# Designing a minibinder against the toxin CcdB

This site on CcdB, a toxin from Desulfuromonadia, posed a problem of mixed chemistry. Oily side chains lay among charged groups and exposed backbone, so a binder had to cover the greasy patches without leaving polar atoms buried and unpaired.

Target sequence: MAQFDVYENADPESRTVIPFLLDVQHDLHQKLATRTVIPLVPIFSTDMEIKKLCPRFKVMGQDVAMSTPEMAGYPVCDLGIKVMSLTEDRTEILGAIDFLLSGF

Starting binder, a helical protein of 86 residues: SRLYRLVELAERRDFKAAAEELRRAVREEPPNEAFYLFWNVLGVLASSAGEEERRELEGFAREFKAAKRSEKMEIVERFIRHIAAQ

Predicted starting complex, target first:
Amino acid sequence: MAQFDVYENADPESRTVIPFLLDVQHDLHQKLATRTVIPLVPIFSTDMEIKKLCPRFKVMGQDVAMSTPEMAGYPVCDLGIKVMSLTEDRTEILGAIDFLLSGF
Amino acid sequence: SRLYRLVELAERRDFKAAAEELRRAVREEPPNEAFYLFWNVLGVLASSAGEEERRELEGFAREFKAAKRSEKMEIVERFIRHIAAQ
Repeated sequence: MAQFDVYENADPESRTVIPFLLDVQHDLHQKLATRTVIPLVPIFSTDMEIKKLCPRFKVMGQDVAMSTPEMAGYPVCDLGIKVMSLTEDRTEILGAIDFLLSGF
Repeated sequence: SRLYRLVELAERRDFKAAAEELRRAVREEPPNEAFYLFWNVLGVLASSAGEEERRELEGFAREFKAAKRSEKMEIVERFIRHIAAQ
């Protein structure tokens, strides 16, 4: 469990729309009972136009968008299987979060 | 796992094999797992689709999102028949 790890969404109610969750919580805060996560949603299922706010990645063969405004706390015990890490994309991910919170 | 196999088949655009494996999932898995697998196959195919194919796949996605839970499996089965015919 590390910052920028991507998990399958294990929640039966939402996983058919949100297949993956991106962990954006810094490793300094890894002892908390929750992670701050952002949904990764398939591009074909959304009309997200603002690429800086909602950057795109490839996960499990799919083009997905980071749905930054839907950032939420998520119980560690409910995290699904880790499928990859987006640590190489940290600058773009953190940039989107900064843009959401500060407008820059 | 069946997810990783389906993703691999969809990435290769092996429509016949993907349809058969997804058909097995419909028979063998709980409905919520079959829905999850369907959604992922849809996403993988759409990621490499041309304009016409993408429009067709987006149609399935819109229909699935709008459908009542009791109607969702029929959409998955129509999708399987659709890709098997490719």

None of these binders was made or assayed, so every structure and outcome here was computed.

## 1. L42->D, G43->V, S47->P and E58->F

In the starting binder's helix 3, L42 rested on target F44, G43 grazed target F44 and Q62, and S47 touched target Q62 and hydrogen-bonded to the backbone of target D63. Binder E58, in helix 4, brushed target F44. These four substitutions were expected to weaken the complex greatly.

No reliable pose emerged. A charge against an aromatic ring and a proline in a helix were both plausible culprits.

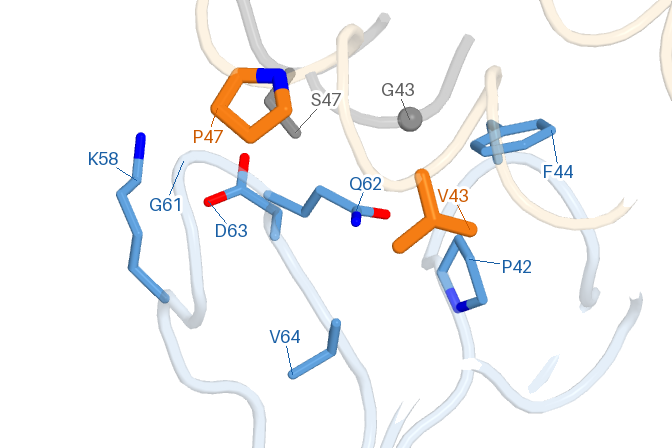
S47->P and G43->V, overlaid on the earlier pose near target F44, Q62 and D63, with old side chains gray, new ones orange and target residues blue. Only one of the repeated predictions is pictured each time, with dashes for its possible hydrogen bonds; only those that persist from model to model count as bonds in the text.

## 2. Y36->N

Binder Y36, in helix 3, lay against target E8, R15 and P19, hydrogen-bonding to E8 and the P19 backbone. Relative to the starting design, asparagine seemed to strongly disfavor complex formation in the model.

The variant could not be placed with confidence. Asparagine probably lacked the reach and flat surface of tyrosine.

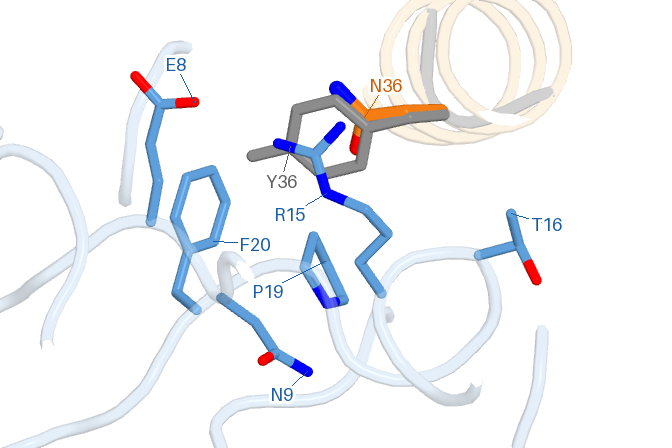
Y36->N, overlaid on the earlier pose near target E8, R15 and P19.

## 3. R55->K and K65->E

In binder helix 4, R55 had no lasting target contact, while K65 hydrogen-bonded to the backbone of target S45. Introducing both substitutions increased the predicted affinity, making this the best design so far.

K55 stayed clear of the target, and E65 only grazed target V17. The hydrogen bond was apparently dispensable, but the contacts did not explain the gain.

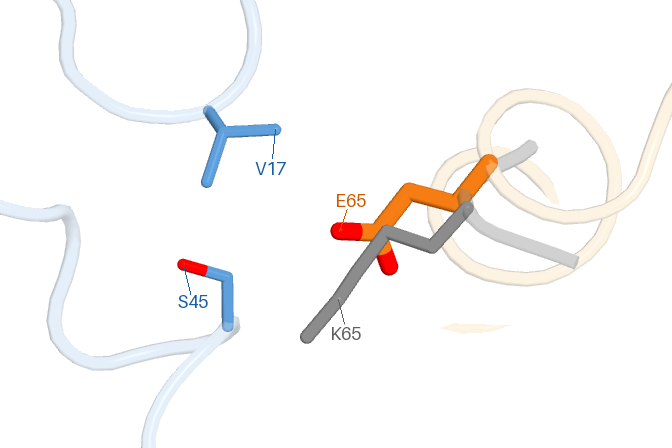
K65->E, with target V17 and S45.

## 4. V7->I, E33->L, L42->M and E65->P

Binder V7, in helix 1, touched target M60, and binder E33, in helix 3, formed a salt bridge with target R15. Binder L42 and E65 met target F44 and, faintly, V17. The combination was expected to leave the complex much weaker.

There was no dependable pose to inspect. Leucine could not keep the salt bridge, and proline may have distorted helix 4.

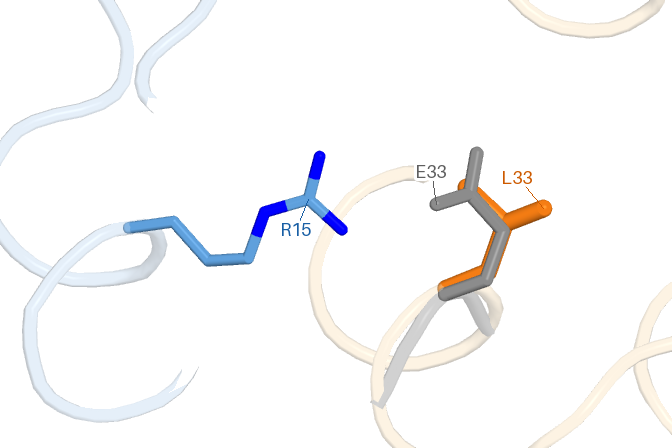
E33->L, overlaid on the earlier pose near target R15.

## 5. E33->M and L42->E

Binder E33 paired with target R15, and binder L42 covered target F44. Compared with the best design so far, these substitutions were predicted to disfavor binding heavily.

The model settled on no convincing arrangement. Either mismatch could have been responsible: a neutral chain facing arginine, or a carboxylate facing phenylalanine.

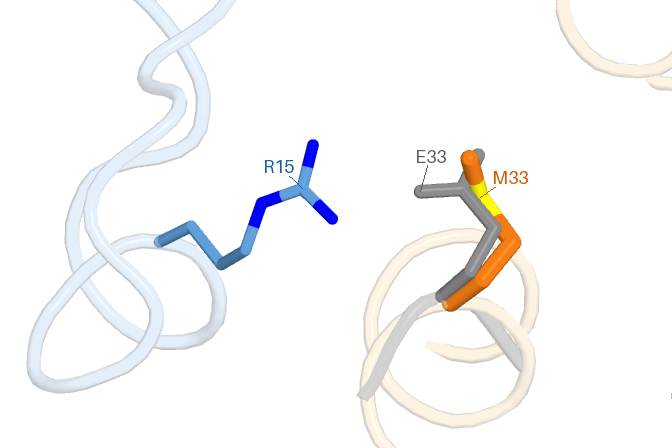
E33->M, overlaid on the earlier pose near target R15.

## 6. Y36->L, N40->M, L42->F and F64->Y

In binder helix 3, Y36 spanned target E8, R15 and P19, N40 hydrogen-bonded to target Q62, and L42 met target F44. Binder F64, in helix 4, touched target T16. Introducing this set sharply decreased the computed affinity.

The binding geometry became uncertain. Losing the polar groups at binder positions 36 and 40 may have mattered, though no substitution could be singled out.

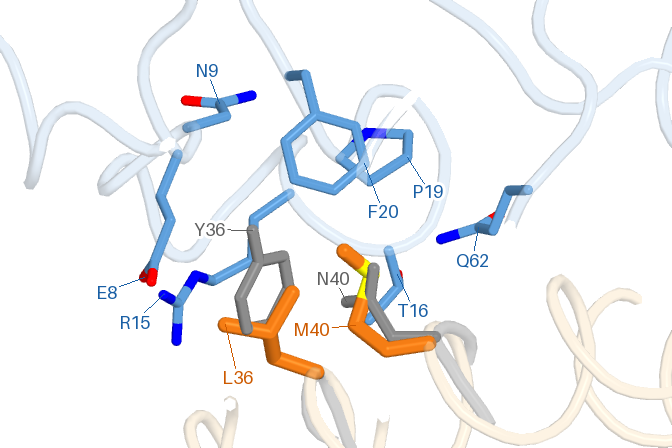
Y36->L and N40->M, overlaid on the earlier pose near target E8, R15, P19 and Q62.

## 7. Y36->W

Binder Y36 packed against target E8, R15 and P19 and hydrogen-bonded to the P19 backbone. Tryptophan was expected to weaken the complex substantially.

W36 still touched target E8 and R15 but lost P19. Binder L3 also left target E8, and binder N32 left target P12. With asparagine faring badly too, the spot appeared to need tyrosine's particular shape and hydroxyl.

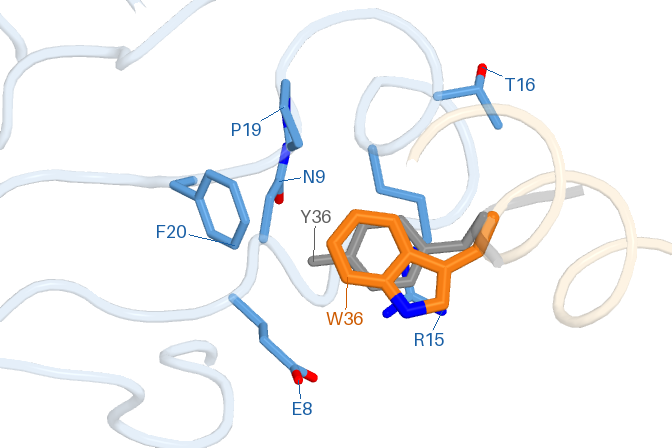
Y36->W, with target E8, R15 and P19.

## 8. V7->Y and N32->Y

Binder V7 sat against target M60, and binder N32, in helix 3, against target P12. Relative to the best design so far, the two tyrosines seemed to make the modelled complex far less favorable.

No trustworthy pose resulted. One or both rings may have been too bulky for places held by small side chains.

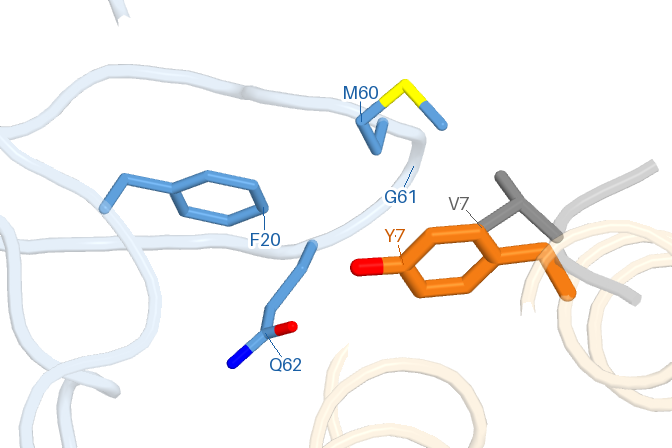
V7->Y, with target F20, M60, G61 and Q62.

## 9. E11->Q

Binder E11, in helix 1, lay against target G61. Introducing glutamine, similar in size but uncharged, greatly decreased the predicted affinity.

Q11 kept that contact. Binder W39 gained target P42 and binder E58 gained target F44, while binder N32 lost target P12. These shifts offered no clear reason for so large a drop.

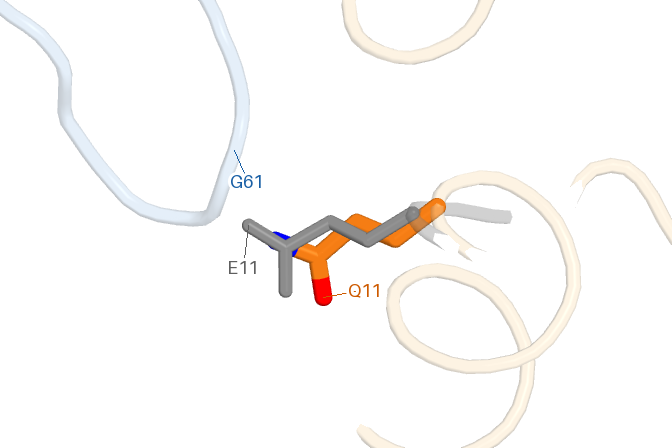
E11->Q, with target G61.

## 10. E11->Q, E33->D, R62->K and E77->R

Binder E11 touched target G61, and binder E33 paired with target R15. Binder R62 (helix 4) and E77 (helix 5) had no persistent target contacts. Together, the substitutions were expected to strengthen the complex greatly, and all four were carried forward.

Q11 stayed on target G61, D33 kept the salt bridge, and K62 and R77 remained off the interface. Binder N32 gained a hydrogen bond to the target P12 backbone, and both it and binder F35 picked up contact with target T16. Binder Y36 and W39 lost their bonds to the backbone of target P19 and T16, respectively.

The shorter aspartate may have drawn this end of helix 3 closer, but it was never tried alone. Since E11->Q had fared badly by itself, the gain evidently depended on the accompanying substitutions.

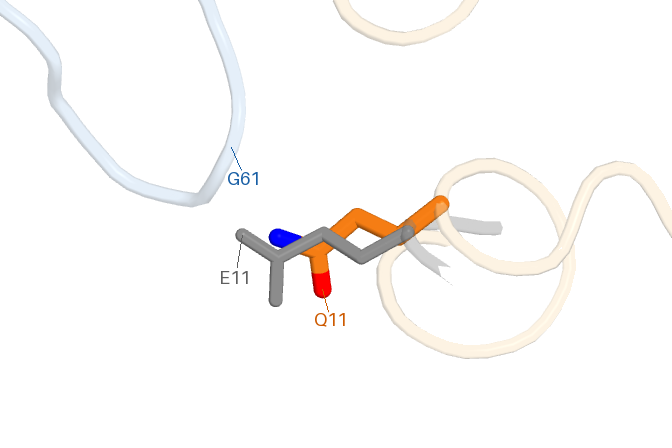
E11->Q, with target G61.

## 11. Y36->E and R54->K

Binder Y36 hydrogen-bonded to target E8 and packed against E8, R15 and P19. Binder R54, in helix 4, bonded to the backbone of target I43 and F44. Against the new best design, this pair was predicted to strongly disfavor complex formation.

No credible pose was found. Glutamate lacked the ring and might have repelled target E8, while lysine offered fewer hydrogen-bond donors than arginine.

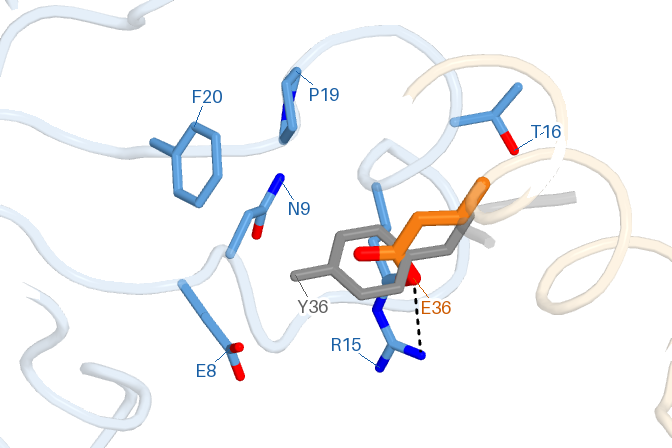
Y36->E, with target E8, R15 and P19.

## 12. Q11->E, P31->D, L37->Q and R77->L

Binder Q11 touched target G61, whereas binder P31 and L37 (helix 3) and R77 made no steady contact. Introducing these substitutions caused a large fall in computed affinity.

E11 still met target G61, and the other three stayed away. Binder Y36 regained its bond to the target P19 backbone, and binder F64 touched target T16. However, binder N32 lost target T16, binder R54 its bond to target I43, and binder E58 its contact with target S45. The binder may have shifted, though the cause was unclear.

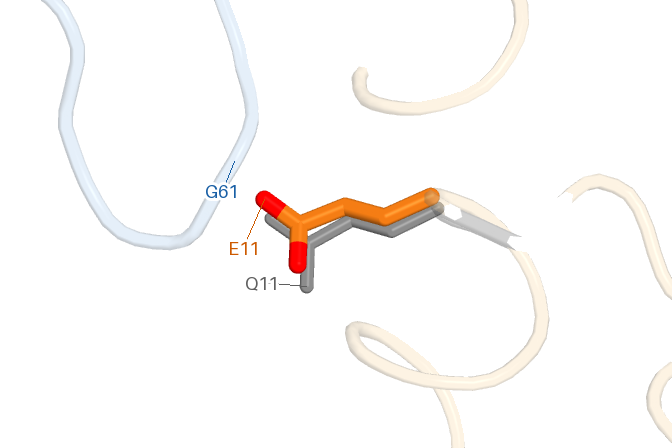
Q11->E, with target G61.

## 13. S47->Y

Binder S47 nestled against target Q62 and D63, hydrogen-bonding to the D63 backbone. Tyrosine was expected to weaken the complex severely.

The pose was no longer well defined. Serine holds its hydroxyl close to the helix, and a large ring probably could neither fit there nor reproduce the bond.

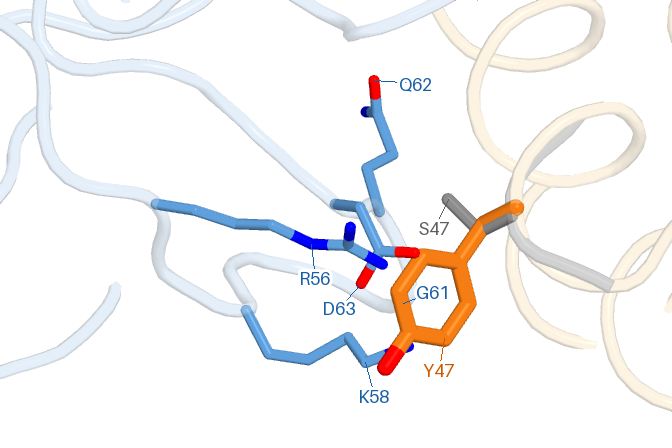
S47->Y, overlaid on the earlier pose near target K58, Q62 and D63.

## 14. L3->P

Binder L3, early in helix 1, touched target E8 and M60. Relative to the best design so far, proline seemed to disfavor the modelled complex by a wide margin.

The variant lacked a reliable pose. Proline probably could not match leucine's reach toward target M60, and may have disturbed the start of the helix.

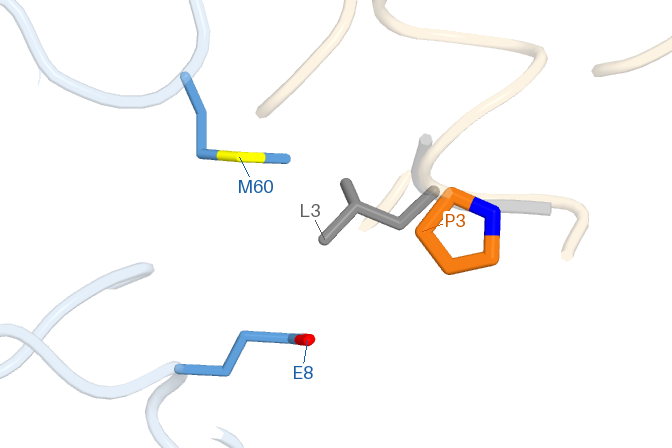
L3->P, overlaid on the earlier pose near target E8 and M60.

## 15. W39->Y

Binder W39, in helix 3, lay across target T16, V17, P19, P42 and F44 and hydrogen-bonded to the V17 backbone. Introducing tyrosine steeply decreased the predicted affinity.

No firm placement emerged. The smaller ring likely covered less of this largely nonpolar patch, with its hydroxyl poorly positioned to replace the indole NH.

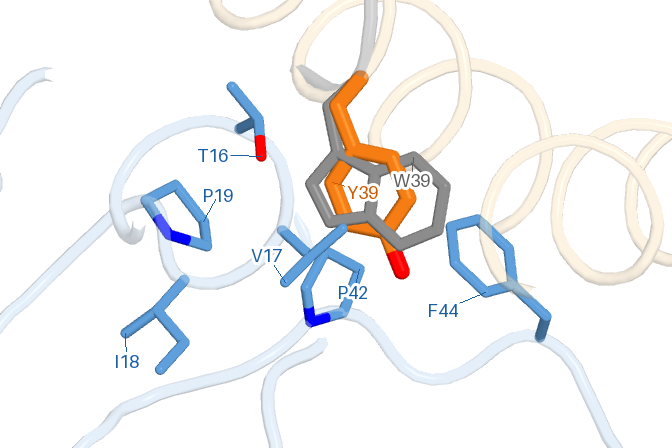
W39->Y, overlaid on the earlier pose near target V17, P19, P42 and F44.

## 16. L37->H

Binder L37 sat in helix 3 without consistently touching the target. Histidine was expected to strengthen the complex, and the substitution was kept.

H37 made no steady contact either, so the interface did not explain the gain. An indirect effect on the binder's fold was possible.

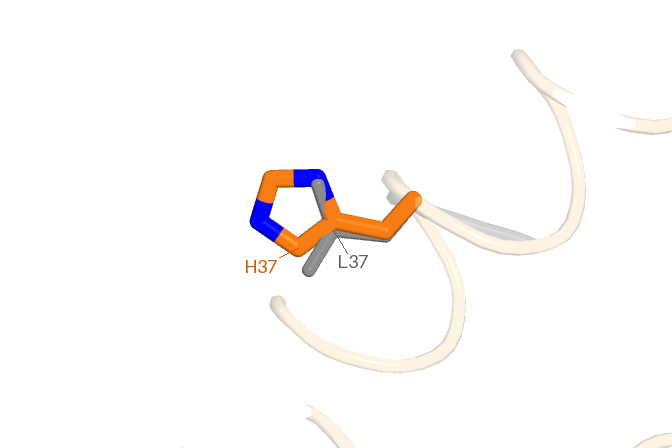
L37->H, with no target residue close enough to be drawn.

## What CcdB wants from a binder

Design 16 was the best overall, with a confidently modelled interface and far better predicted binding than the start. It carried E11->Q, E33->D, L37->H, R55->K, R62->K, K65->E and E77->R.

Final sequence: SRLYRLVELAQRRDFKAAAEELRRAVREEPPNDAFYHFWNVLGVLASSAGEEERKELEGFAKEFEAAKRSEKMEIVRRFIRHIAAQ

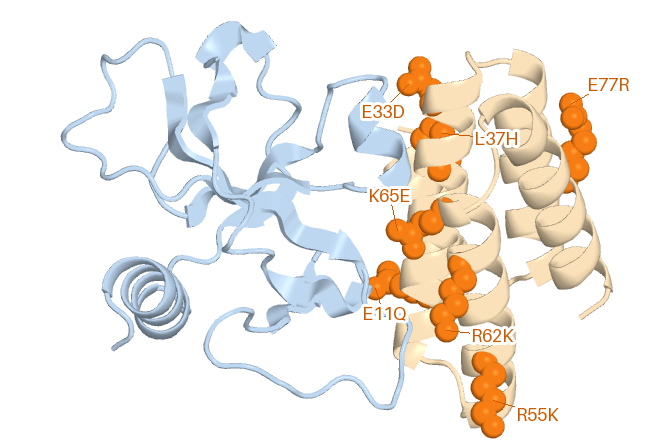
The final complex, with the target pale blue, the binder pale orange and side chains that differ from the start as orange spheres.

The predictions favored an interface built around binder helix 3. Single substitutions gave the clearest evidence: tyrosine at 36 against target E8, R15 and P19, tryptophan at 39 across the patch from target T16 to F44, and a small serine at 47 beside the target D63 backbone. In helix 1, leucine at 3 was preferred to proline against target M60.

Support was less direct for an acid at binder position 33 facing target R15, leucine at 42 on target F44, valine at 7 on target M60, and asparagines at 32 and 40 bonding to target P12, E13 and Q62. These positions changed only in groups, and the merit of glutamine at 11 depended on its context.

The predictions argued against swapping the binder's key aromatics, even for other aromatics, or crowding position 47. More tentatively, they disfavored acids at position 42 and new prolines in helices. Gains came from keeping the central contacts intact while varying polar residues at the rim and positions outside the interface.